Mutating a minibinder against an actinomycete uridine kinase

The site on this uridine kinase from Actinomycetes posed a problem of mixed chemistry: aliphatic and aromatic side chains, which favor burial, lay among charged and amide groups, which need water or a polar partner. A 78-residue minibinder had to accommodate both.

Target: MLIDGRSGSGKTTTATWLAQRLDAPVVHTDDVAWHLHPTEWVSALLGGVLDPWIRHEEVAYRPPGWVERGREGAITVPVSDRLVIEGVGAARSALAPLANVVLWVQSDEDIAKERGIARDIELGRTPAEAADFWEEWMGFEQPFLALERPWERAALVVNGTPDTRVPAHSWIARGPL

Starting binder: MALKIAKAEVSKDEMKEIKKELMEMARDDGFYLLAYINPVGNGRYLVAIQYPEEQEEVEEFLREKFDEYGVEYTIEIR

Computed backbone of the complex, before any changes:
């Protein structure tokens, strides 16, 4: 299963919720891309995570940024028949054909920005630093998503910023967009 | 219930108008629709509106607005 959406869309919460119900492990592409590149991480994901998982091997992968920066631990995936991969660009054209199910977490642009900035402040940035980082990140994310349009490959669409005036059952719809 | 989806690329101001008017229509008439909006660069937005086939007023509104804006659009049965 691939779960894609904008930064601040609620894709991580959606992925965690679904993975628990599916009894499936979760891999976050941000962990693979950590100190690597915002969008150029597919080779690391394929070689470090997907290739051993497809061979029914336990995954214990330390991405290049983890090794370089001395981050402890590893991305671990037990041998399993199910895997959830979530992140910005998880449903890109290079990855979507490998998945049985692709989800897009749709978001309102302004609400997603507010959530993303609030998260960075909570993690220790000043409001000015968080706003600057958001704009820098959008310089990579927005052109990438405008080109790849991963919502066009999603069988299901989850509303990650629902209007409370609409019924909760309307937060999931058939795709693609 | 059969659903339709209408899709077009519009300007930011046009996107805001569609979003506002559709949410008011849905609230006032008590029907259900989904509006999916994605920035696609150069100040333009992809709008995708999913609505019940029997809600002819939604389709009429969307056709009128897309014609007024001079944009290409598609409407498909889902």
């Amino acid at each position: 299963m691939l779960i894609d959406g904008r930064s601040g869309s609620g894709k991580t919460t959606t992925a965690t919720w679904l993975a628990q119900r599916l009894d499936a492990p979760v891999v976050h592409t941000d962990d693979v891309a950590w100190h690597l590149h915002p969008t150029e991480w597919v080779s690391a994901l394929l070689g470090g995570v997907l290739d051993p998982w497809i061979r029914h091997e336990e995954v214990a992968y330390r991405p290049p940024g983890w090794v370089e920066r001395g981050r402890e631990g590893a991305i671990t995936v037990p041998v399993s028949d199910r895997l959830v991969i979530e992140g910005v660009g998880a449903a890109r054209s290079a990855l979507a054909p490998l998945a049985n199910v692709v989800l897009w977490v749709q978001s309102d642009e302004d609400i997603a920005k507010e959530r993303g900035i609030a998260r960075d402040i909570e993690l220790g940035r000043t409001p000015a630093e968080a706003a600057d980082f958001w704009e820098e990140w959008m310089g990579f994310e927005q052109p990438f998503l405008a080109l790849e349009r991963p919502w066009e490959r999603a069988a299901l669409v989850v509303n990650g910023t629902p209007d409370t005036r609409v019924p909760a059952h309307s937060w999931i719809a058939r795709g693609p967009l | 219930m059969a659903l339709k989806i209408a899709k077009a690329e519009v300007s930011k101001d046009e996107m805001k108008e569609i979003k506002k008017e559709l949410m008011e229509m849905a609230r006032d008439d008590g029907f259900y629709l989904l509006a999916y909006i994605n920035p696609v660069g150069n100040g333009r937005y992809l709008v995708a509106i999913q609505y019940p086939e029997e809600q002819e007023e939604v389709e009429e509104f969307l056709r009128e607005k897309f014609d007024e804006y001079g944009v290409e659009y598609t409407i498909e049965i889902r």

Nothing was measured in a laboratory; every structure and outcome here was computed. Each mutant was compared with the parent, meaning the best design up to that point.

At the start, the binder's second strand ran across the site, with Tyr36 against target Gln106, Val157 and Leu177, and Asn38 hydrogen-bonded to target Arg6 and Gln106. Binder Glu9 and Lys19 formed salt bridges with target Arg149 and Asp108, respectively.

1. I5L/P52F was predicted to bind far worse. Binder Ile5 had only grazed target Pro176, and Pro52, in the third strand, had no stable target contact. The mutant could not be placed reliably, and those sparse contacts did not explain why.

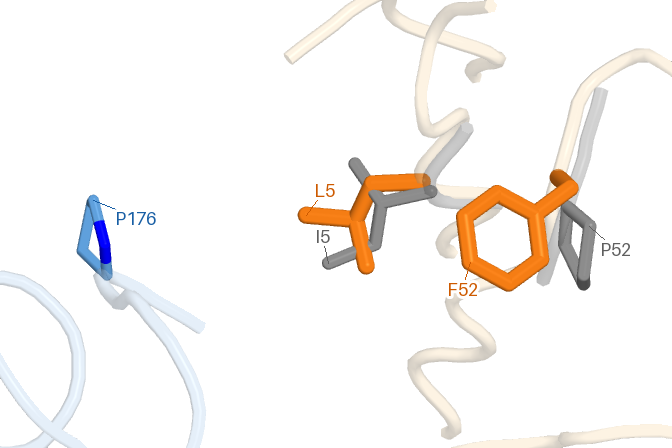
I5L/P52F overlaid on the parent's pose near target Pro176, with old side chains gray, new ones orange and target residues blue. Here and below, any dashes link polar atoms that lie close in one sampled model; the text follows the consensus of the predictions, so the two can differ.

2. With A35V/Y36F, predicted binding was far stronger. Neither alanine nor valine at binder position 35 held a target contact. Phe36 kept the tyrosine's neighbors and added target Trp171, although binder Glu9 lost its salt bridge. Shedding a hydroxyl plausibly suited this largely nonpolar patch, but valine, which favors strands, may also have contributed. This mutant became the parent.

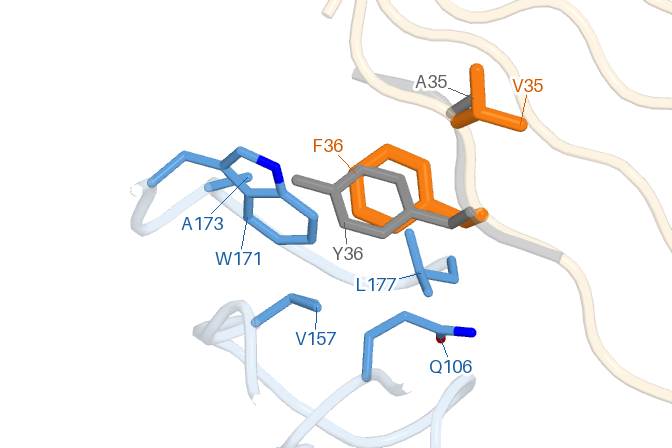
A35V/Y36F with target Gln106, Val157, Trp171, Ala173 and Leu177.

3. A26I/Y32A was predicted to be very harmful. The binder shifted: position 26, in the first helix, moved from target Val166 to Gln106, and loop position 32 from target Ala168 to Trp171. Removing the large tyrosine ring may have unseated that loop.

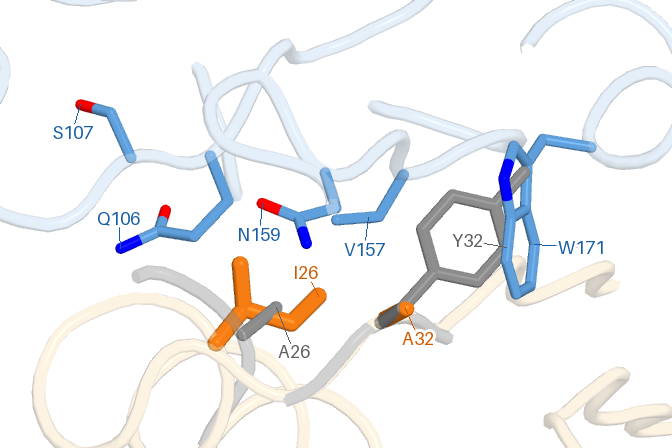
A26I/Y32A, with the old binder overlaid on the new pose, near target Gln106 and Trp171.

4. Predicted binding was much weaker for A26I/P52F. Binder Ala26 had rested against target Val166, but the mutant had no dependable pose. Both mutants containing Phe52 had now behaved this way, hinting that the proline mattered to the binder's own shape.

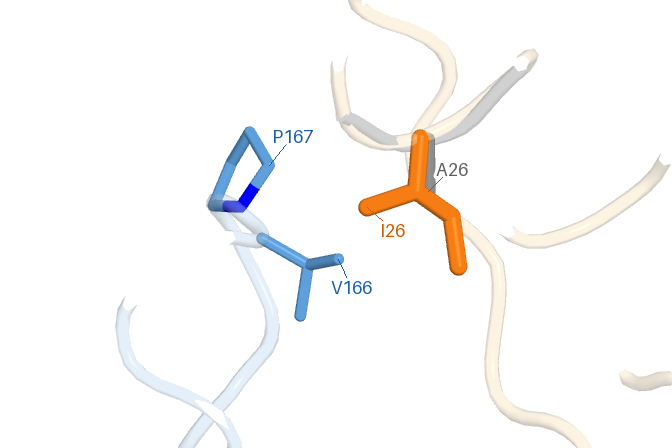
A26I from A26I/P52F, overlaid on the parent's pose beside target Val166 and Pro167.

5. A26I/L34V was predicted to bind much worse. Binder Ile26 stayed against target Val166, while strand position 34 traded target Trp171 for Ser170. The shorter valine probably could not reach the indole ring. Neither the restored Glu9 salt bridge nor a new backbone hydrogen bond from binder Pro39 to target Arg6 compensated.

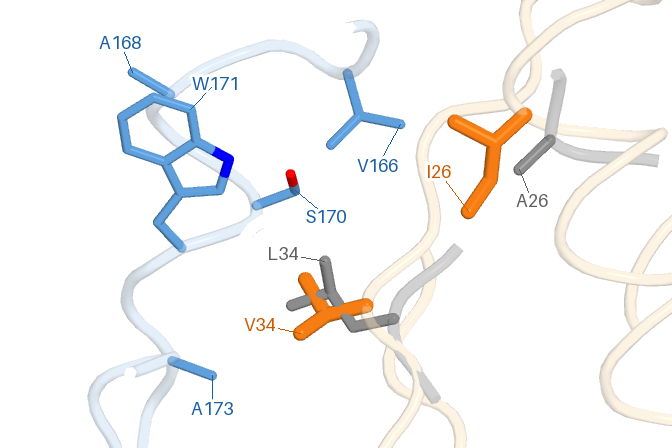
A26I/L34V with target Val166, Ser170 and Trp171.

6. L34H/P39H weakened predicted binding. Binder His34 hydrogen-bonded to the backbone of target Ser170, and His39 to target Gln142, replacing the contacts of Leu34 with target Trp171 and Pro39 with target Arg6. Such bonds must pay for displacing water, and here they apparently did not make up for the lost packing.

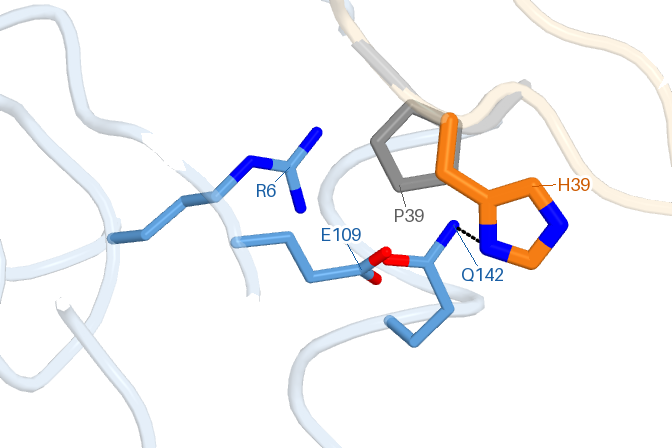
P39H with target Arg6, Glu109 and Gln142.

7. F36M/I37R was predicted to bind far worse, and its placement was uncertain. In the parent, Phe36 lay against the nonpolar patch and Ile37 made a backbone hydrogen bond to target Gln106. A flexible methionine might have filled the ring's space poorly, or arginine might have disturbed the strand.

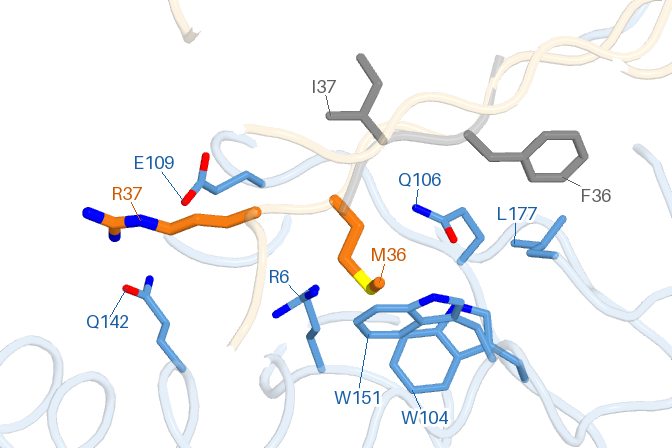
F36M/I37R overlaid on the parent's pose near target Arg6, Gln106 and Leu177.

8. For L33Q/I37R, predicted binding was again far weaker. Binder loop position 33 lost its faint contact with target Ala168, and Arg37 merely brushed target Gln106. The binder shifted, gaining contacts from Met23 to target Asp163 and from Tyr45 to target Glu109, but Asn38 lost its bond to target Arg6. Although the bond at position 37 had used the backbone, the side chain may have helped position it.

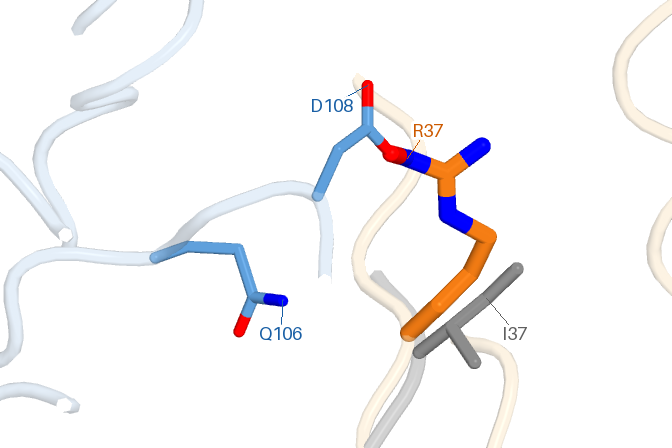
I37R with target Gln106 and Asp108.

9. M23K/L34N was predicted to be harmful. In a shifted pose, binder Lys23, on the first helix, formed a salt bridge with target Asp108, and Asn34 hydrogen-bonded to target Asn159 and the Ser170 backbone. However, position 34 left target Trp171, and binder Lys7, Pro39 and Val40 left target Leu177, Arg6 and Arg149, respectively. New polar bonds again seemed a poor exchange for established packing.

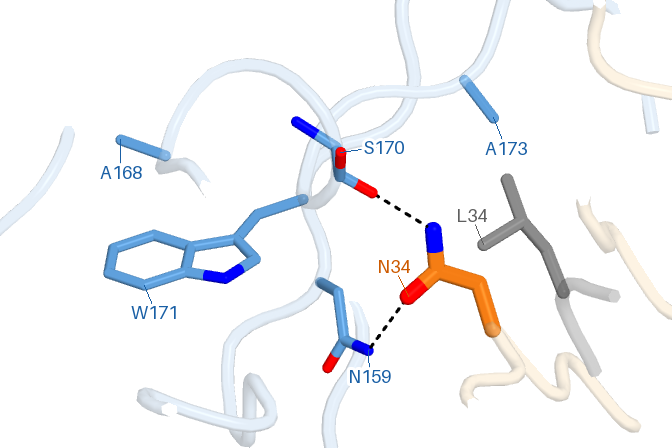
L34N with target Asn159, Ser170 and Trp171.

10. I5T/K7L was predicted to bind much worse, with no trustworthy pose. On the binder's first strand, Lys7 had lain against target Leu177, which Ile5 only skimmed. Leucine might seem a natural partner there, but lysine offers a long hydrocarbon stem while keeping its charged tip in water. The polar threonine could equally have been responsible.

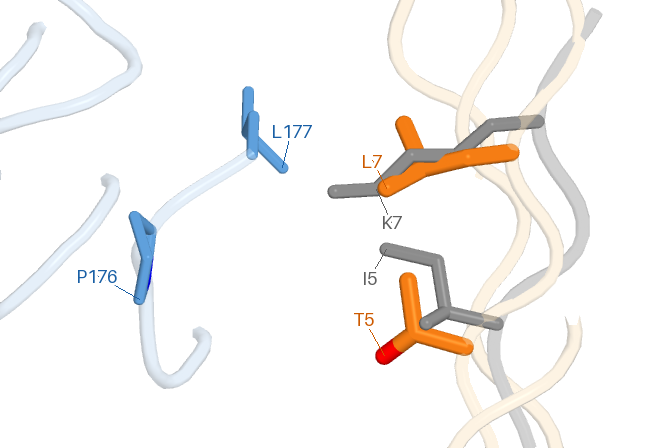
I5T/K7L overlaid on the parent's pose beside target Pro176 and Leu177.

11. F36K/I37L made predicted binding far weaker, and no clear binding mode emerged. Leucine was a conservative replacement for binder Ile37, whereas lysine brought a charge to a position surrounded by target Val157, Trp171 and Leu177. The cost of burying that charge was the likelier explanation.

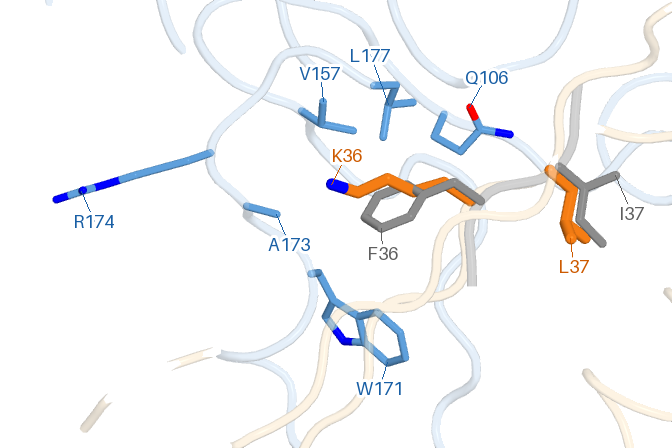
F36K/I37L overlaid on the parent's pose near target Gln106, Val157, Trp171 and Leu177.

12. I5L/A26I was predicted to bind better. Binder position 5 moved its glancing contact from target Leu177 to Pro176, and Ile26 touched target Val166 more lightly than alanine had. Binder Glu9 regained its salt bridge with target Arg149, but the mutated residues' own contacts did not explain the gain. This mutant became the parent. Since both mutations were tolerated here, suspicion for the earlier losses fell on their partners, P52F, Y32A and L34V.

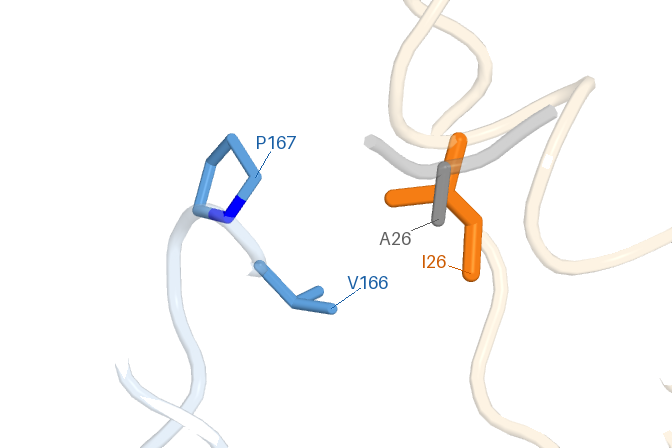
A26I with target Val166 and Pro167.

13. Predicted binding was weaker with E9Y/F36Y. Binder Tyr9 gave up the salt bridge and only brushed target Arg149 and Glu152. Tyr36 lacked phenylalanine's contacts with target Trp171 and Ala173, and binder Leu34 and Pro39 also lost their packing, despite some new contacts elsewhere. This fitted a preference for a ring without a hydroxyl, though the missing charge could also have mattered.

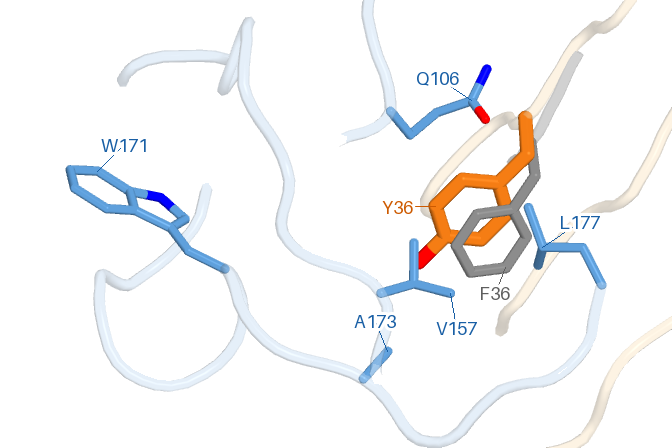
F36Y with target Gln106, Val157, Trp171, Ala173 and Leu177.

14. K7H/V40R was predicted to be very harmful, leaving the binder without a reliable position. Binder Val40, in the second strand, had nestled against target Arg149 and Trp151, so arginine there risked crowding and charge repulsion. Histidine also removed the long stem that Lys7 had laid against target Leu177.

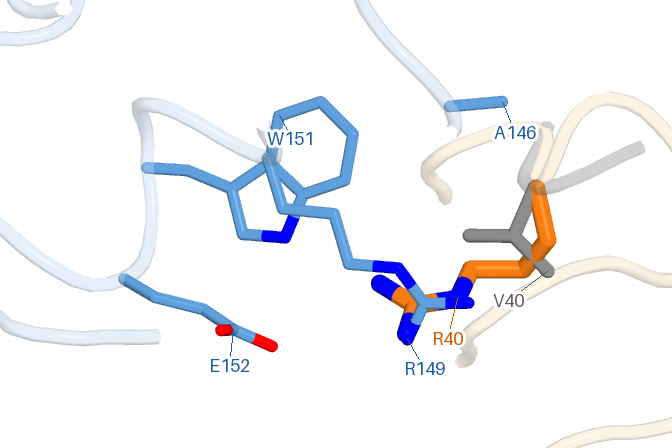
V40R overlaid on the parent's pose near target Arg149 and Trp151.

15. N38R/R78Y was predicted to bind far worse and could not be docked convincingly. Binder Asn38 had hydrogen-bonded to target Arg6 and Gln106 while touching Trp151; a long, positive arginine probably suited that spot poorly. The binder's terminal Arg78 had bonded to the backbone of target Gly175 and Pro176, a role tyrosine might not reproduce.

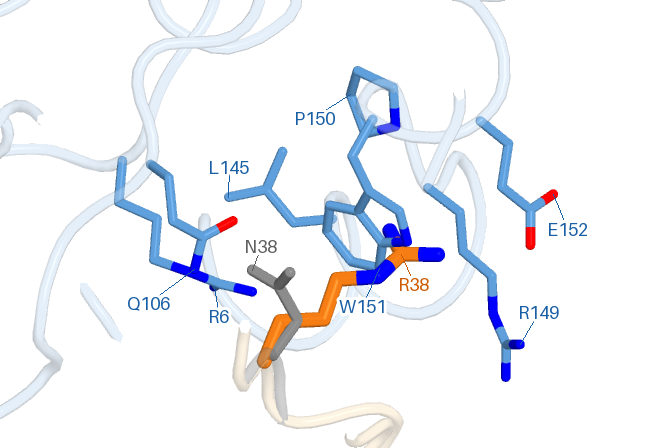
N38R overlaid on the parent's pose near target Arg6, Gln106 and Trp151.

16. With E9D/F36V, predicted binding was much weaker and the pose unresolved. Aspartate kept the charge at binder position 9 but shortened its reach toward target Arg149. Valine kept position 36 nonpolar but was probably too small to span target Val157, Trp171, Ala173 and Leu177.

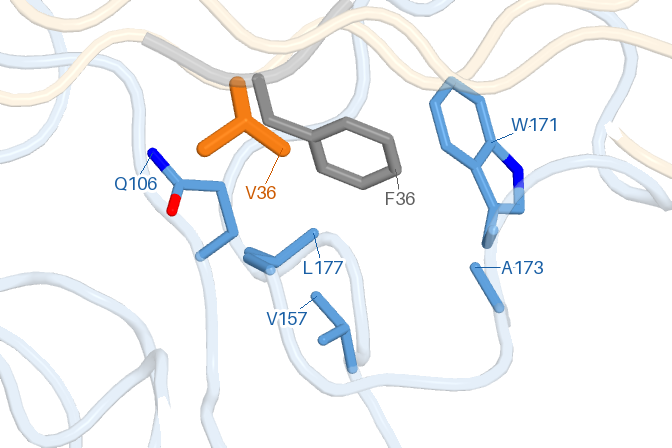
F36V overlaid on the parent's pose near target Val157, Trp171, Ala173 and Leu177.

17. Y45K/R78Q was predicted to bind far worse. On the binder's third strand, Lys45 turned a faint contact with target Glu109 into a salt bridge, while Gln78 hydrogen-bonded to target Arg174 and Pro176. Yet both binder Leu34 and Phe36 lost target Trp171, which may have outweighed those polar contacts.

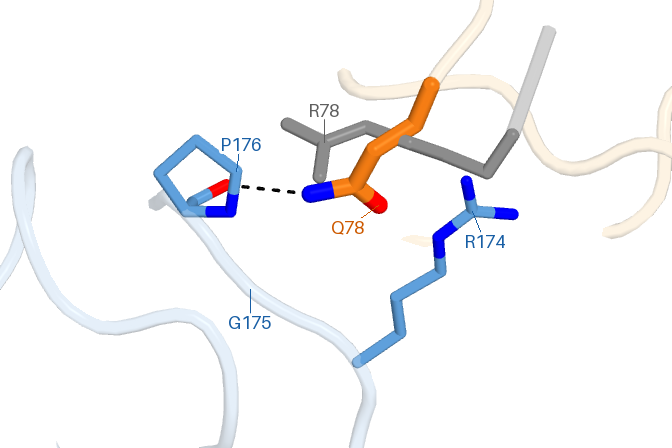
R78Q with target Arg174, Gly175 and Pro176.

The best design was therefore mutant 12, carrying I5L/A26I/A35V/Y36F. It was predicted to bind far better than the starting binder, with a confidently modelled interface.

Final binder: MALKLAKAEVSKDEMKEIKKELMEMIRDDGFYLLVFINPVGNGRYLVAIQYPEEQEEVEEFLREKFDEYGVEYTIEIR

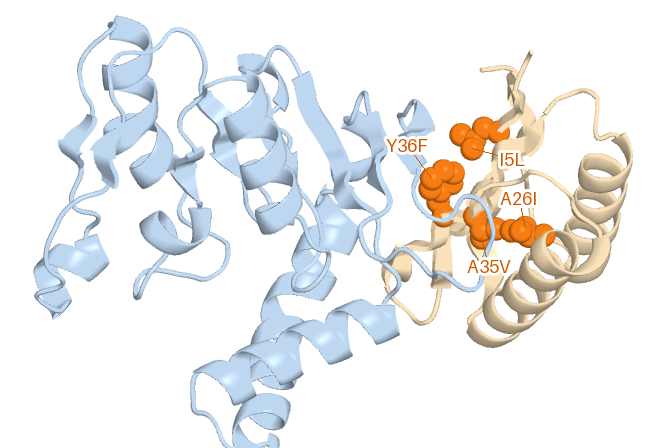
The final complex, with the target pale blue, the binder pale orange and the side chains that differ from the start as orange spheres.

Because mutations came in pairs, preferences at single positions remained inferences. The predictions favored an interface carried by the binder's second strand: leucine at 34 against target Trp171, phenylalanine at 36 on the neighboring nonpolar patch, isoleucine at 37 with its backbone bonded to target Gln106, a small amide at 38 bonding to target Arg6 and Gln106, and compact Pro39 and Val40 against target Arg6, Arg149 and Trp151. Around this core, they favored long, charged binder residues: Lys7 along target Leu177, Glu9 near target Arg149, Lys19 near target Asp108 and Arg78 at the target's C-terminal backbone. They argued against smaller or polar residues at binder positions 34 and 36, arginine at 37, 38 or 40, phenylalanine in place of Pro52, and new polar bonds gained at the expense of packing against target Trp171.